Client: What is the most distinctive residue at this site on ribosomal RNA large subunit methyltransferase E?

Consultant: A tyrosine on one of its helices, surrounded by acidic residues. The enzyme comes from a Gammaproteobacteria bacterium. Every structure and binding effect here is a computed prediction, with nothing measured.

Client: These are the sequences.

Target: MKLPNSQKSNYKDGDSYTRKSREEGYRSRASFKLKEINSKESLLNKGMSVLDLGSFPGGWTQVSKECVGNRGKVVGVDIKEIVKINECLFIHKSIDKLTKEDFNKFEPILPFDLVLSDMAPNISGIRERDNAQMIYLIDKTLFAIDAFLKVGGSAVIKVFQGESLDYTREALIDRFKKIKVFKPKSSRSNSRETYIIGKKLVKENE

Starting nanobody: DVQLVESGGGLVQPGGSLRLSCAASESNFSLITLAWYRQGPGEQRELVAVIGAGGLTEYADSVKGRFTISRDNAKNMVYLLMSNLRPEDTAVYYCNRLRRGPWGQGTQVTVSS

Folding the sequences together gives this model.
């Protein structure tokens, strides 16, 4: 079997962000996307608790832990096994099976200050299928926000320009006091990815 | 600003079942996370069950395995199927957006021992 992920990715091994991630000890170039977002929005601060959805291979987990420091807590969730990152915690589960009990062994951690999602589907090339799968992932992220994010907390969600961006913006308007859309410079030029940032989760019943 | 209207409450014996309904006229119903809450006599309102836009659910420990929340986006309805009811389930039950909106009148469930 010789058509692995590596052939698709390896033609981009020479891009500056892939090389920079290796040189700085990050597990993926995606680390620089979160660093850019944080430099503009100051979302990650010392002592915070962070939920990193779809965390494999751990690039955003690494950046989050660096920012929140020894007193902060970072929990990654993925169906894929992640090589251990010191002082980070991992739940090896599908996000749709998360419960409050999964976090009990990390006491005290709930609720989180920040929810992160850099999830995307495996792109099939069939537009309607890819959009539906992205929206499915966004629904899982919205549930995690509703269930595990604290009032006043923030979220960062990967979307694709077009339908999933529009869907997510509409969903976040009722959840957060402030919504921003951000395209990292470290995103590949042919990517439609962008990020929606929700700030200050609202308290609905007061 | 759309009201959520609860119905289906009543008097039931311990071990019985009851299905609550919640009707909404919200145009964005499919995008919102909906929840059932309950408030017993002299108690604070507590979250019972949650259902997200994609159908993901979460339950209070006290009702896991006995209650099932579901939604029908075509009809703008949320349901709570309550099974194996206990006297401590006696409360006014409310449907609401998670973290949103004013409370409706609720629907009374009484489990008489």
């Amino acid at each position: 079997m010789k058509l692995p992920n590596s052939q698709k990715s390896n033609y981009k091994d020479g891009d500056s962000y892939t090389r920079k991630s290796r040189e700085e000890g990050y597990r993926s170039r995606a680390s620089f996307k979160l660093k850019e977002i944080n430099s503009k929005e100051s979302l990650l601060n010392k002592g915070m608790s962070v939920l990193d959805l779809g965390s494999f291979p751990g690039g955003w987990t690494q950046v989050s832990k660096e920012c929140v420091g020894n007193r902060g807590k970072v929990v990654g969730v993925d169906i894929k096994e992640i090589v251990k990152i010191n002082e980070c915690l991992f739940i090896h589960k599908s996000i749709d099976k998360l419960t409050k009990e999964d976090f009990n062994k990390f006491e005290p951690i709930l609720p989180f200050d920040l929810v992160l999602s850099d999830m995307a589907p495996n792109i099939s090339g069939i537009r309607e299928r890819d959009n539906a799968q992205m929206i499915y992932l966004i629904d899982k992220t919205l549930f995690a926000i509703d269930a595990f994010l604290k009032v006043g907390g923030s979220a960062v969600i990967k979307v694709f320009q077009g339908e999933s961006l529009d869907y997510t913006r509409e969903a976040l308007i009722d959840r957060f006091k402030k919504i921003k859309v951000f395209k990292p410079k470290s995103s590949r030029s042919n990517s439609r990815e962008t990020y929606i940032i929700g700030k200050k989760l609202v308290k609905e019943n007061e | 600003d759309v009201q959520l209207v609860e119905s289906g409450g009543g008097l039931v014996q311990p071990g019985g079942s009851l299905r609550l309904s919640c009707a909404a006229s919200e145009s964005n119903f499919s995008l919102i996370t909906l929840a059932w809450y309950r408030q017993g006599p002299g108690e604070q309102r507590e979250l019972v069950a949650v259902i997200g836009a994609g159908g993901l659910t979460e339950y209070a420990d006290s009702v896991k395995g006995r209650f099932t929340i579901s939604r029908d986006n075509a009809k703008n309805m949320v349901y709570l199927l309550m099974s194996n009811l206990r006297p401590e389930d006696t409360a006014v039950y409310y449907c609401n957006r998670l973290r949103r909106g004013p409370w409706g009148q609720g629907t009374q469930v009484t489990v008489s021992s």

How do they meet?

Consultant: Numbering runs sequentially along each chain, so any residue above 113 is the target's. The binder's CDR1 rests on that tyrosine, Tyr167, and on Glu170. CDR2 covers Lys140 and Phe143, while CDR3 reaches Asp146, Asp174 and the C-terminal loop.

Client: What does leucine 56 to isoleucine do in CDR2?

Consultant: Predicted binding is improved, and this becomes the working design. Leucine lies against target Lys140 and Phe143; isoleucine keeps Phe143 and trades Lys140 for Asp139. Branching nearer the backbone may suit this helix. CDR3 adjusts too: Arg99 gains a salt bridge to Glu204, while Arg100 loses one to Asp174.

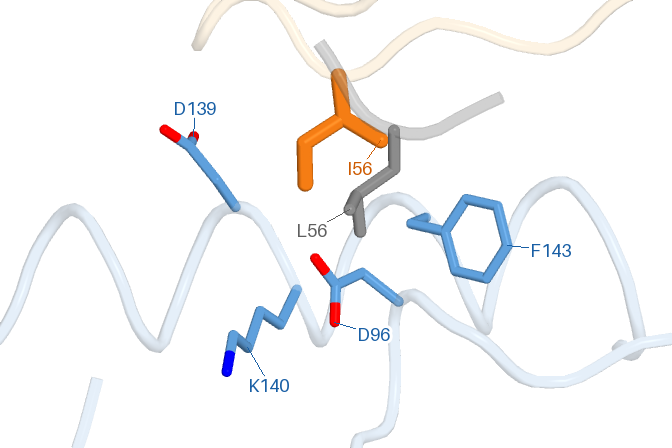
Leucine 56 to isoleucine near target Asp139, Lys140 and Phe143, with the old side chain gray, the new orange and target residues blue. These views use one predicted model apiece and draw its polar contacts as dashes; the text follows the consensus of the predictions, so the two can differ.

Client: And glycine 54 to lysine, in the same loop?

Consultant: It is predicted to be very damaging. Glycine only grazes target Asp139 and Tyr167, and the mutant has no reliable pose. A positive charge might seem to suit Asp139, but lysine probably needs more room than is available.

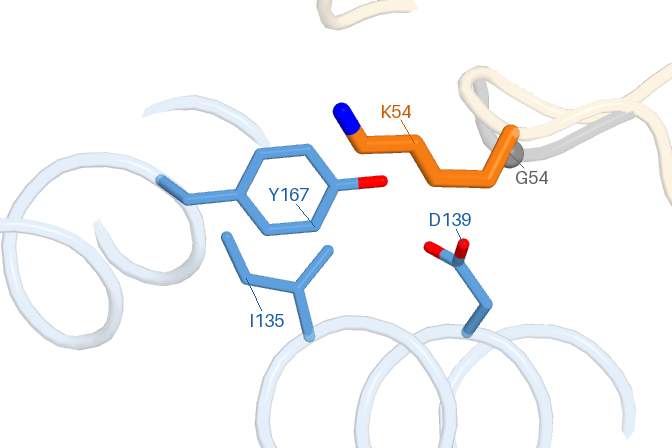
Glycine 54 to lysine, overlaid on the earlier pose, with target Ile135, Asp139 and Tyr167.

Client: What about alanine 53 to tyrosine with arginine 97 to histidine?

Consultant: Predicted binding is much weaker, with no dependable placement. Alanine brushes target Tyr167, where a ring could crowd the interface. In CDR3, mostly neutral histidine is a poor substitute for arginine's salt bridge to Asp174. Either could be responsible.

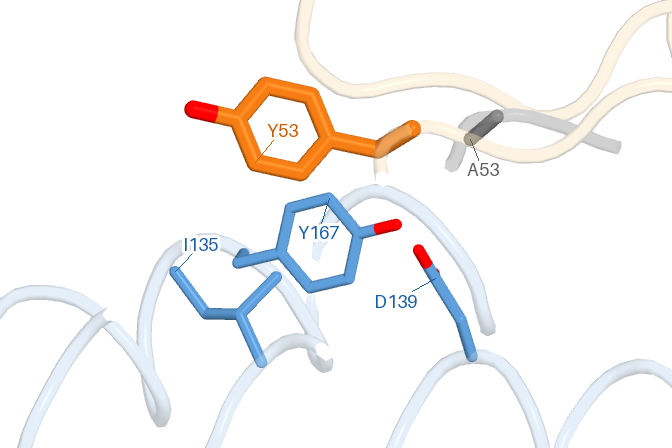
Alanine 53 to tyrosine beside target Ile135, Asp139 and Tyr167.

Client: How does alanine 53 to glycine fare?

Consultant: Predicted binding is much stronger, so the working design takes it. Alanine's faint contact gives way to hydrogen bonds from the backbone of binder residues 53 and 54 to target Tyr167, and Ile56 now also reaches Tyr136. Removing the methyl group seems to let CDR2 settle closer.

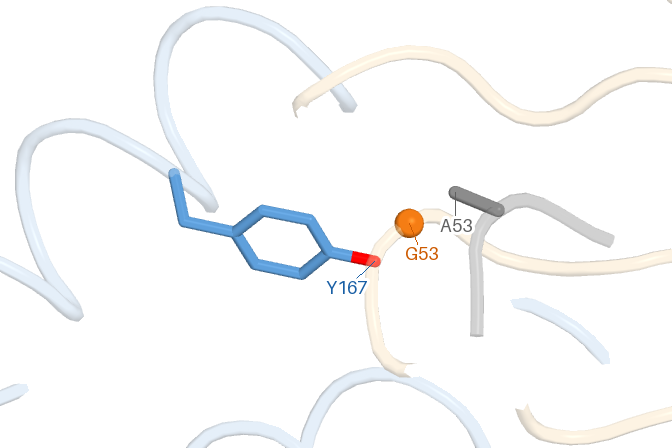
Alanine 53 to glycine beside target Tyr167.

Client: Take leucine 31 to asparagine in CDR1, with leucine 98 to histidine in CDR3.

Consultant: Predicted binding is greatly reduced. Leu31 packs against target Tyr167 and Glu170, whereas polar asparagine turns to Glu163. His98 hydrogen-bonds to Arg175 in place of leucine's backbone pairing with Asn205. Binder Asn28 and Thr33 also lose their bonds to Glu170 and Arg175. The new polar contacts apparently fail to compensate, though the substitutions cannot be judged separately.

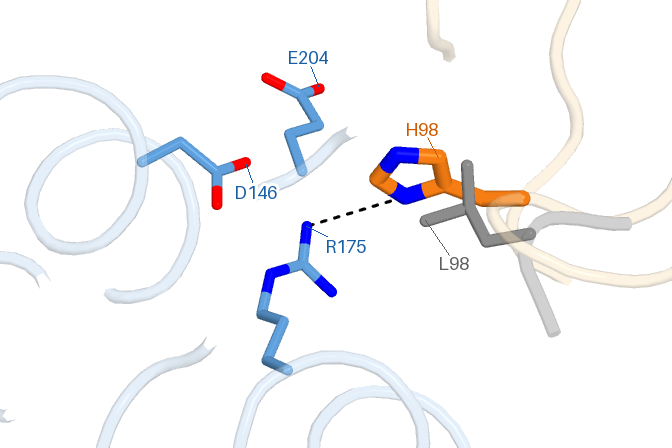
Leucine 98 to histidine near target Asp146, Arg175 and Glu204, with the old binder overlaid on the new pose.

Client: Glycine 53 to isoleucine, together with arginine 99 to serine?

Consultant: The pair is predicted to be highly damaging and yields no trustworthy pose. Isoleucine adds bulk where the binder's backbone meets Tyr167. Serine is too short and uncharged to replace Arg99, which forms salt bridges with target Asp146 and Glu204 and lies along Arg175, Leu201 and Val202. Both are plausible causes.

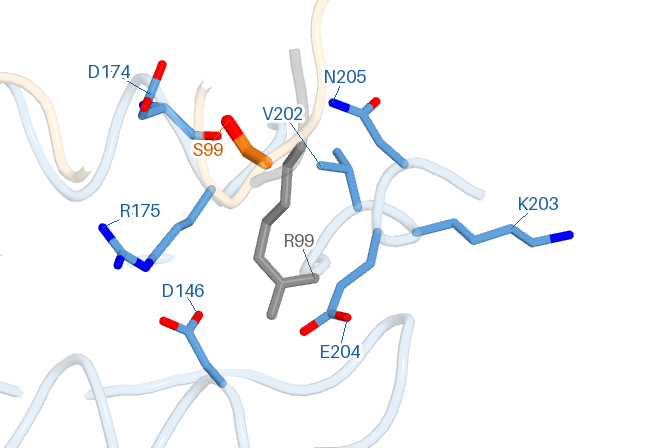
Arginine 99 to serine, overlaid on the earlier pose, with target Asp146, Val202 and Glu204.

Client: What happens with asparagine 96 to aspartate and arginine 99 to tyrosine?

Consultant: Predicted binding is far weaker, and the placement is uncertain. Binder Asn96 hardly reaches target Asn205, and aspartate adds negative charge near an acidic tail. Tyrosine offers bulk but cannot make Arg99's salt bridges. Both make CDR3 less positive, which may explain the result.

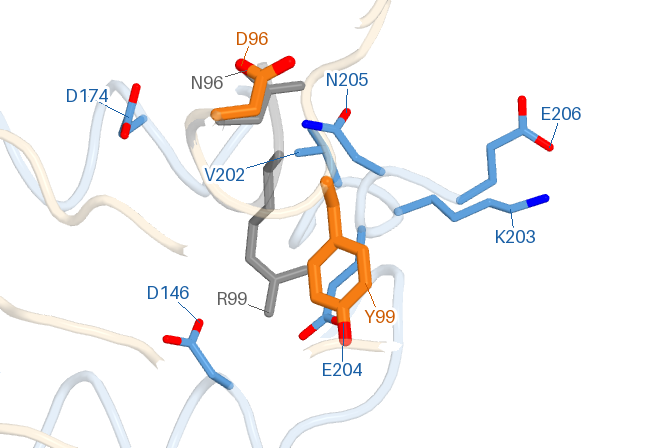
Arginine 99 to tyrosine and asparagine 96 to aspartate, overlaid on the earlier pose, with target Asp146, Glu204 and Asn205.

Client: In CDR1, what of asparagine 28 to leucine?

Consultant: Predicted binding is reduced. Asparagine's amide hydrogen-bonds to target Glu170, while leucine, similar in size but nonpolar, finds no lasting contact. That suggests the polar group is what counts here.

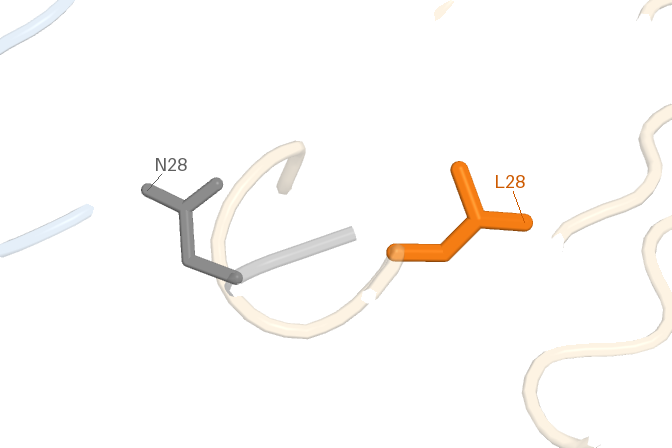
Asparagine 28 to leucine, with the old binder overlaid on the new pose and no target residue close enough to draw.

Client: And glycine 54 to tyrosine?

Consultant: That is predicted to be very damaging. The ring packs against target Ile135 and Tyr167, but glycine's backbone hydrogen bonds to Asp139 and Tyr167 disappear, as does the bond from binder Thr33 to Arg175. As with lysine, a large side chain seems to prevent a close fit.

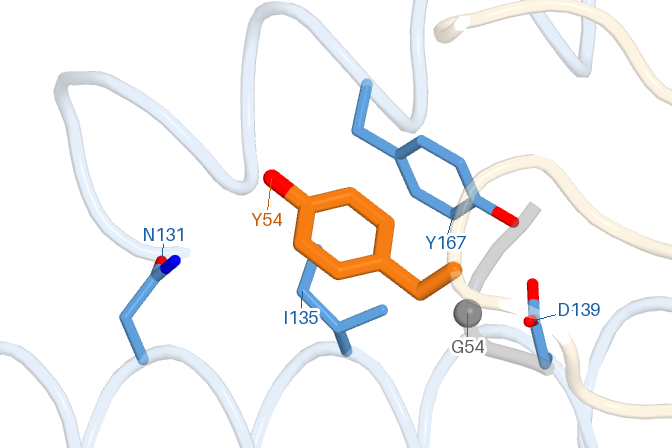
Glycine 54 to tyrosine among target Asn131, Ile135, Asp139 and Tyr167.

Client: How about arginine 100 to isoleucine in CDR3?

Consultant: Predicted binding is much weaker. Isoleucine still touches target Asp174 but cannot make arginine's hydrogen bond to the Ile173 backbone. Binder Leu98 also loses its pairing with Asn205, and Arg99 its salt bridge to Glu204, so Arg100 may hold its neighbours in position.

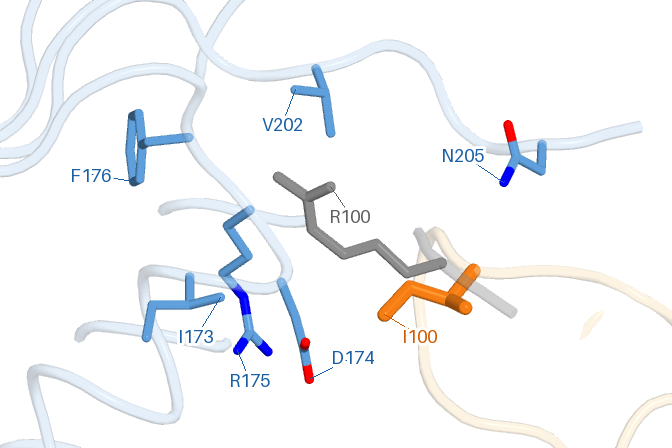
Arginine 100 to isoleucine near target Ile173, Asp174 and Phe176.

Client: Suppose the mutant has isoleucine 32 to leucine and glycine 54 to serine.

Consultant: That is predicted to be advantageous, and both enter the working design. Binder residue 32 only skims Asp174 either way. Ser54 gives up glycine's bond to Tyr167, but packs against target Ile135 and Asp139 and hydrogen-bonds to Asp139 through both backbone and hydroxyl. Gly53 gains a bond to Asp139 too. A small polar group seems to fit, though neither substitution can take sole credit.

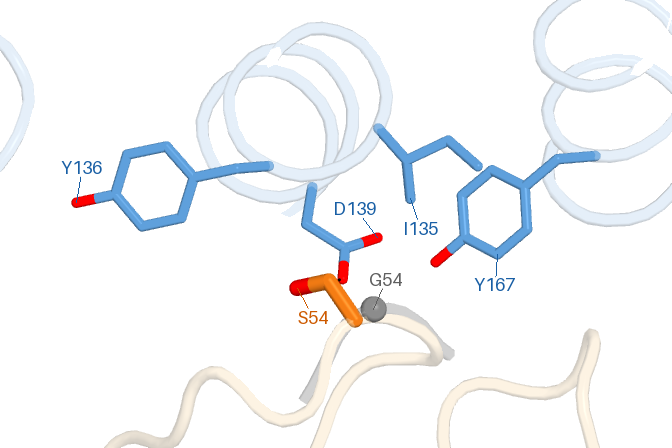
Glycine 54 to serine with target Ile135, Tyr136, Asp139 and Tyr167.

Client: What does glycine 55 to aspartate do next door?

Consultant: Predicted binding is weaker. Glycine sits at the edge of target Asp139, whereas aspartate holds no consistent contact. The binder shifts, and Gly53 loses its bonds to Asp139 and Tyr167. Repulsion from Asp139 or lost backbone flexibility could be the cause.

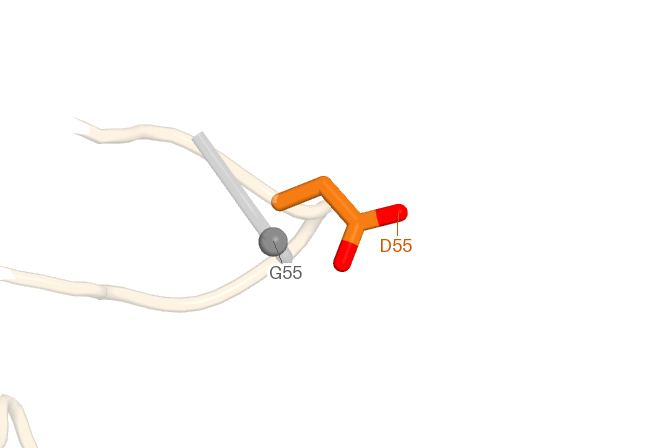
Glycine 55 to aspartate, with the old binder overlaid on the new pose and no target residue within drawing range.

Client: Leucine 31 to glycine, plus isoleucine 56 to lysine?

Consultant: Predicted binding is sharply reduced. Gly31 makes a backbone bond to Arg175 but abandons leucine's packing on Tyr167 and Glu170. Of isoleucine's partners, Tyr136, Asp139, Lys140 and Phe143, lysine keeps only Phe143 and reaches instead for the backbone of target Asp96 and Leu98. Binder Gly53 loses its bonds as well. Losing either nonpolar side chain could unseat the loops.

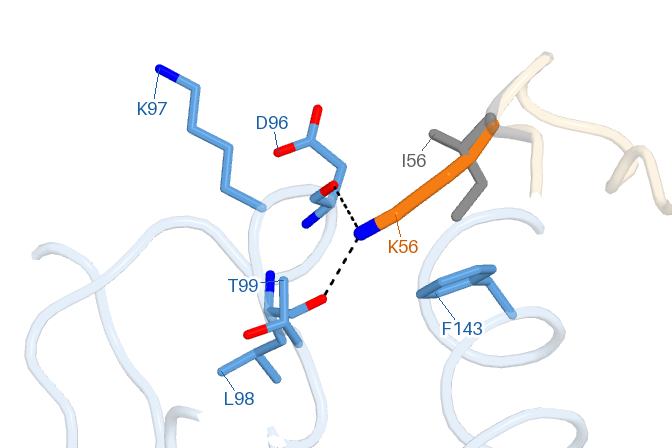
Isoleucine 56 to lysine near target Asp96, Leu98 and Phe143, with the old binder overlaid on the new pose.

Client: What about glycine 53 to leucine alone?

Consultant: It is predicted to be very damaging. The backbone bonds to target Asp139 and Tyr167 survive, and leucine adds packing against Ile135 and Tyr167, so the contacts do not explain this.

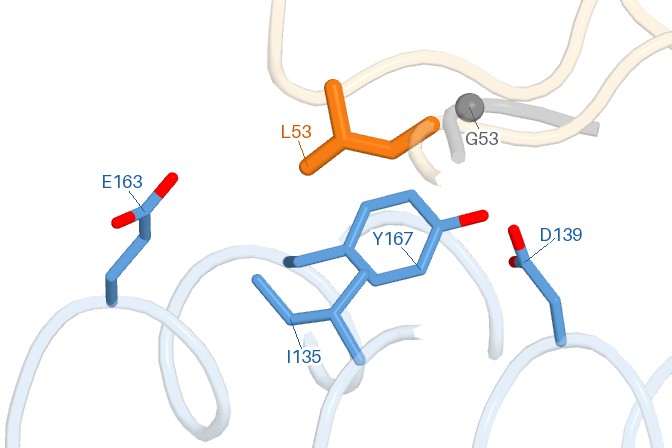
Glycine 53 to leucine among target Ile135, Asp139, Glu163 and Tyr167.

Client: And glycine 53 to serine?

Consultant: Predicted binding is far weaker. Serine keeps neither of glycine's bonds, and binder Ser54 and Ile56 stop packing against Asp139. Since alanine and leucine also trail glycine, this position may need a tight approach or backbone shape that any side chain disturbs.

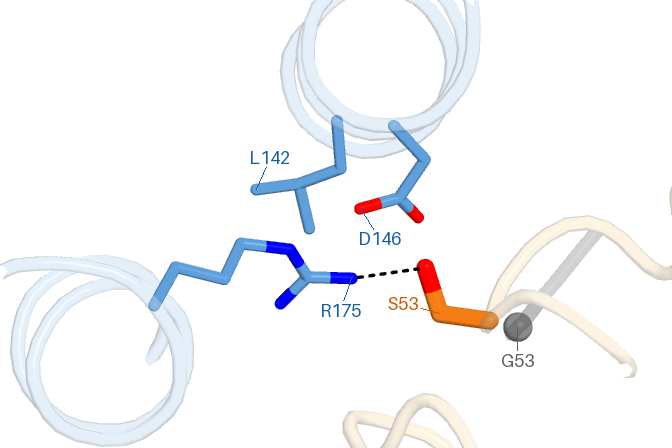
Glycine 53 to serine with target Leu142, Asp146 and Arg175, the old binder overlaid on the new pose.

Client: How do leucine 31 to valine and serine 54 to glycine fare together?

Consultant: They are predicted to be tolerated, with essentially no change, and the working design stays as it is. Valine covers target Tyr167 and Glu170 as leucine does. Gly54 loses serine's packing and hydroxyl bond but regains its backbone bond to Tyr167, while Gly53 loses its bond to Asp139. Serine thus looks dispensable, at least alongside valine.

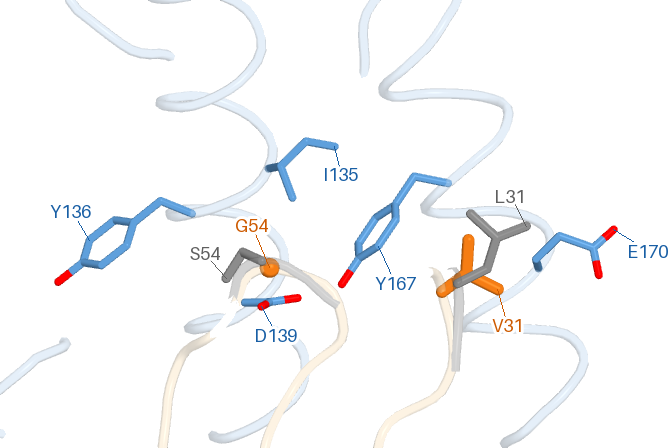
Serine 54 to glycine and leucine 31 to valine, with target Asp139, Tyr167 and Glu170.

Client: What of arginine 99 to lysine?

Consultant: Predicted binding is greatly reduced. Lysine keeps the charge but merely rests against target Asp174, losing the salt bridges to Asp146 and Glu204 and the bond to Val202's backbone. Binder Arg97 and Leu98 also release Asn205. Arginine's broad guanidinium group, able to engage several partners at once, appears to matter beyond its charge.

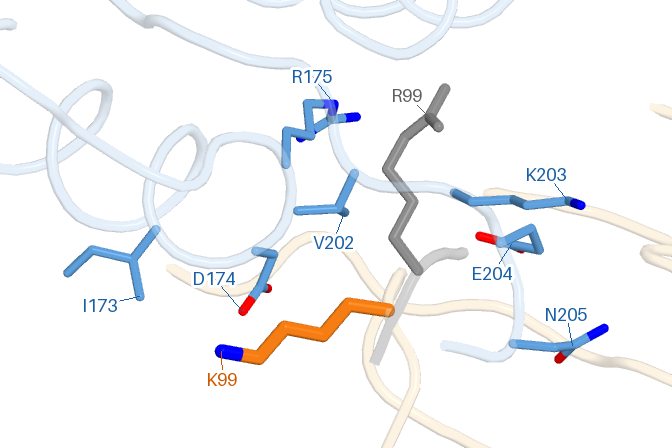
Arginine 99 to lysine near target Asp174, Val202, Glu204 and Asn205.

Client: And leucine 31 to methionine?

Consultant: Predicted binding is improved, and the working design adopts it. Both side chains pack against target Tyr167 and Glu170, so the contacts give no clear reason. Flexible methionine may fit the aromatic ring more snugly.

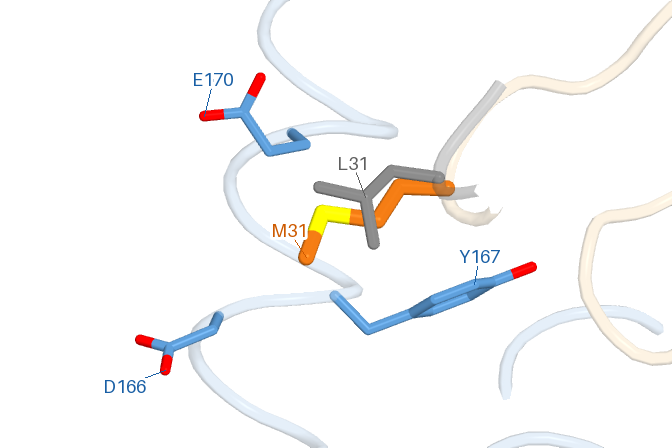
Leucine 31 to methionine beside target Asp166, Tyr167 and Glu170.

Client: Which design is best overall?

Consultant: That one, with Met31, Leu32, Gly53, Ser54 and Ile56. Its predicted binding is much stronger than the starting nanobody's, and its interface is confidently modelled.

Its sequence: DVQLVESGGGLVQPGGSLRLSCAASESNFSMLTLAWYRQGPGEQRELVAVIGGSGITEYADSVKGRFTISRDNAKNMVYLLMSNLRPEDTAVYYCNRLRRGPWGQGTQVTVSS

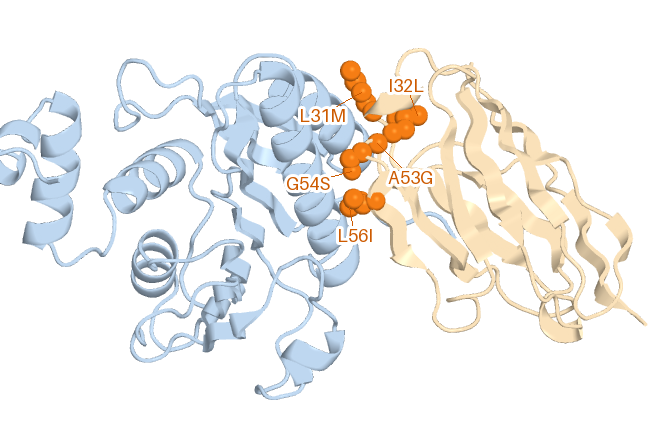
The whole final complex, with the target pale blue, the binder pale orange and side chains that differ from the start as orange spheres.

Client: So what does this target want from a binder?

Consultant: The predictions favor a CDR2 that lies close against target Asp139 and Tyr167, with glycine at binder positions 53 and 55, serine or glycine at 54, and isoleucine at 56 over Phe143. In CDR1 they favor a nonpolar side chain at 31, best of all methionine, against Tyr167, and asparagine at 28 for Glu170. In CDR3 they favor arginine at 99 for Asp146 and Glu204, and at 100 for the backbone around Asp174. Arg97 and Leu98 also hold Asp174 and Asn205 respectively, though neither is changed alone. The predictions argue against side chains at 53, bulk at 54, aspartate at 55, and replacing Arg99, even with lysine.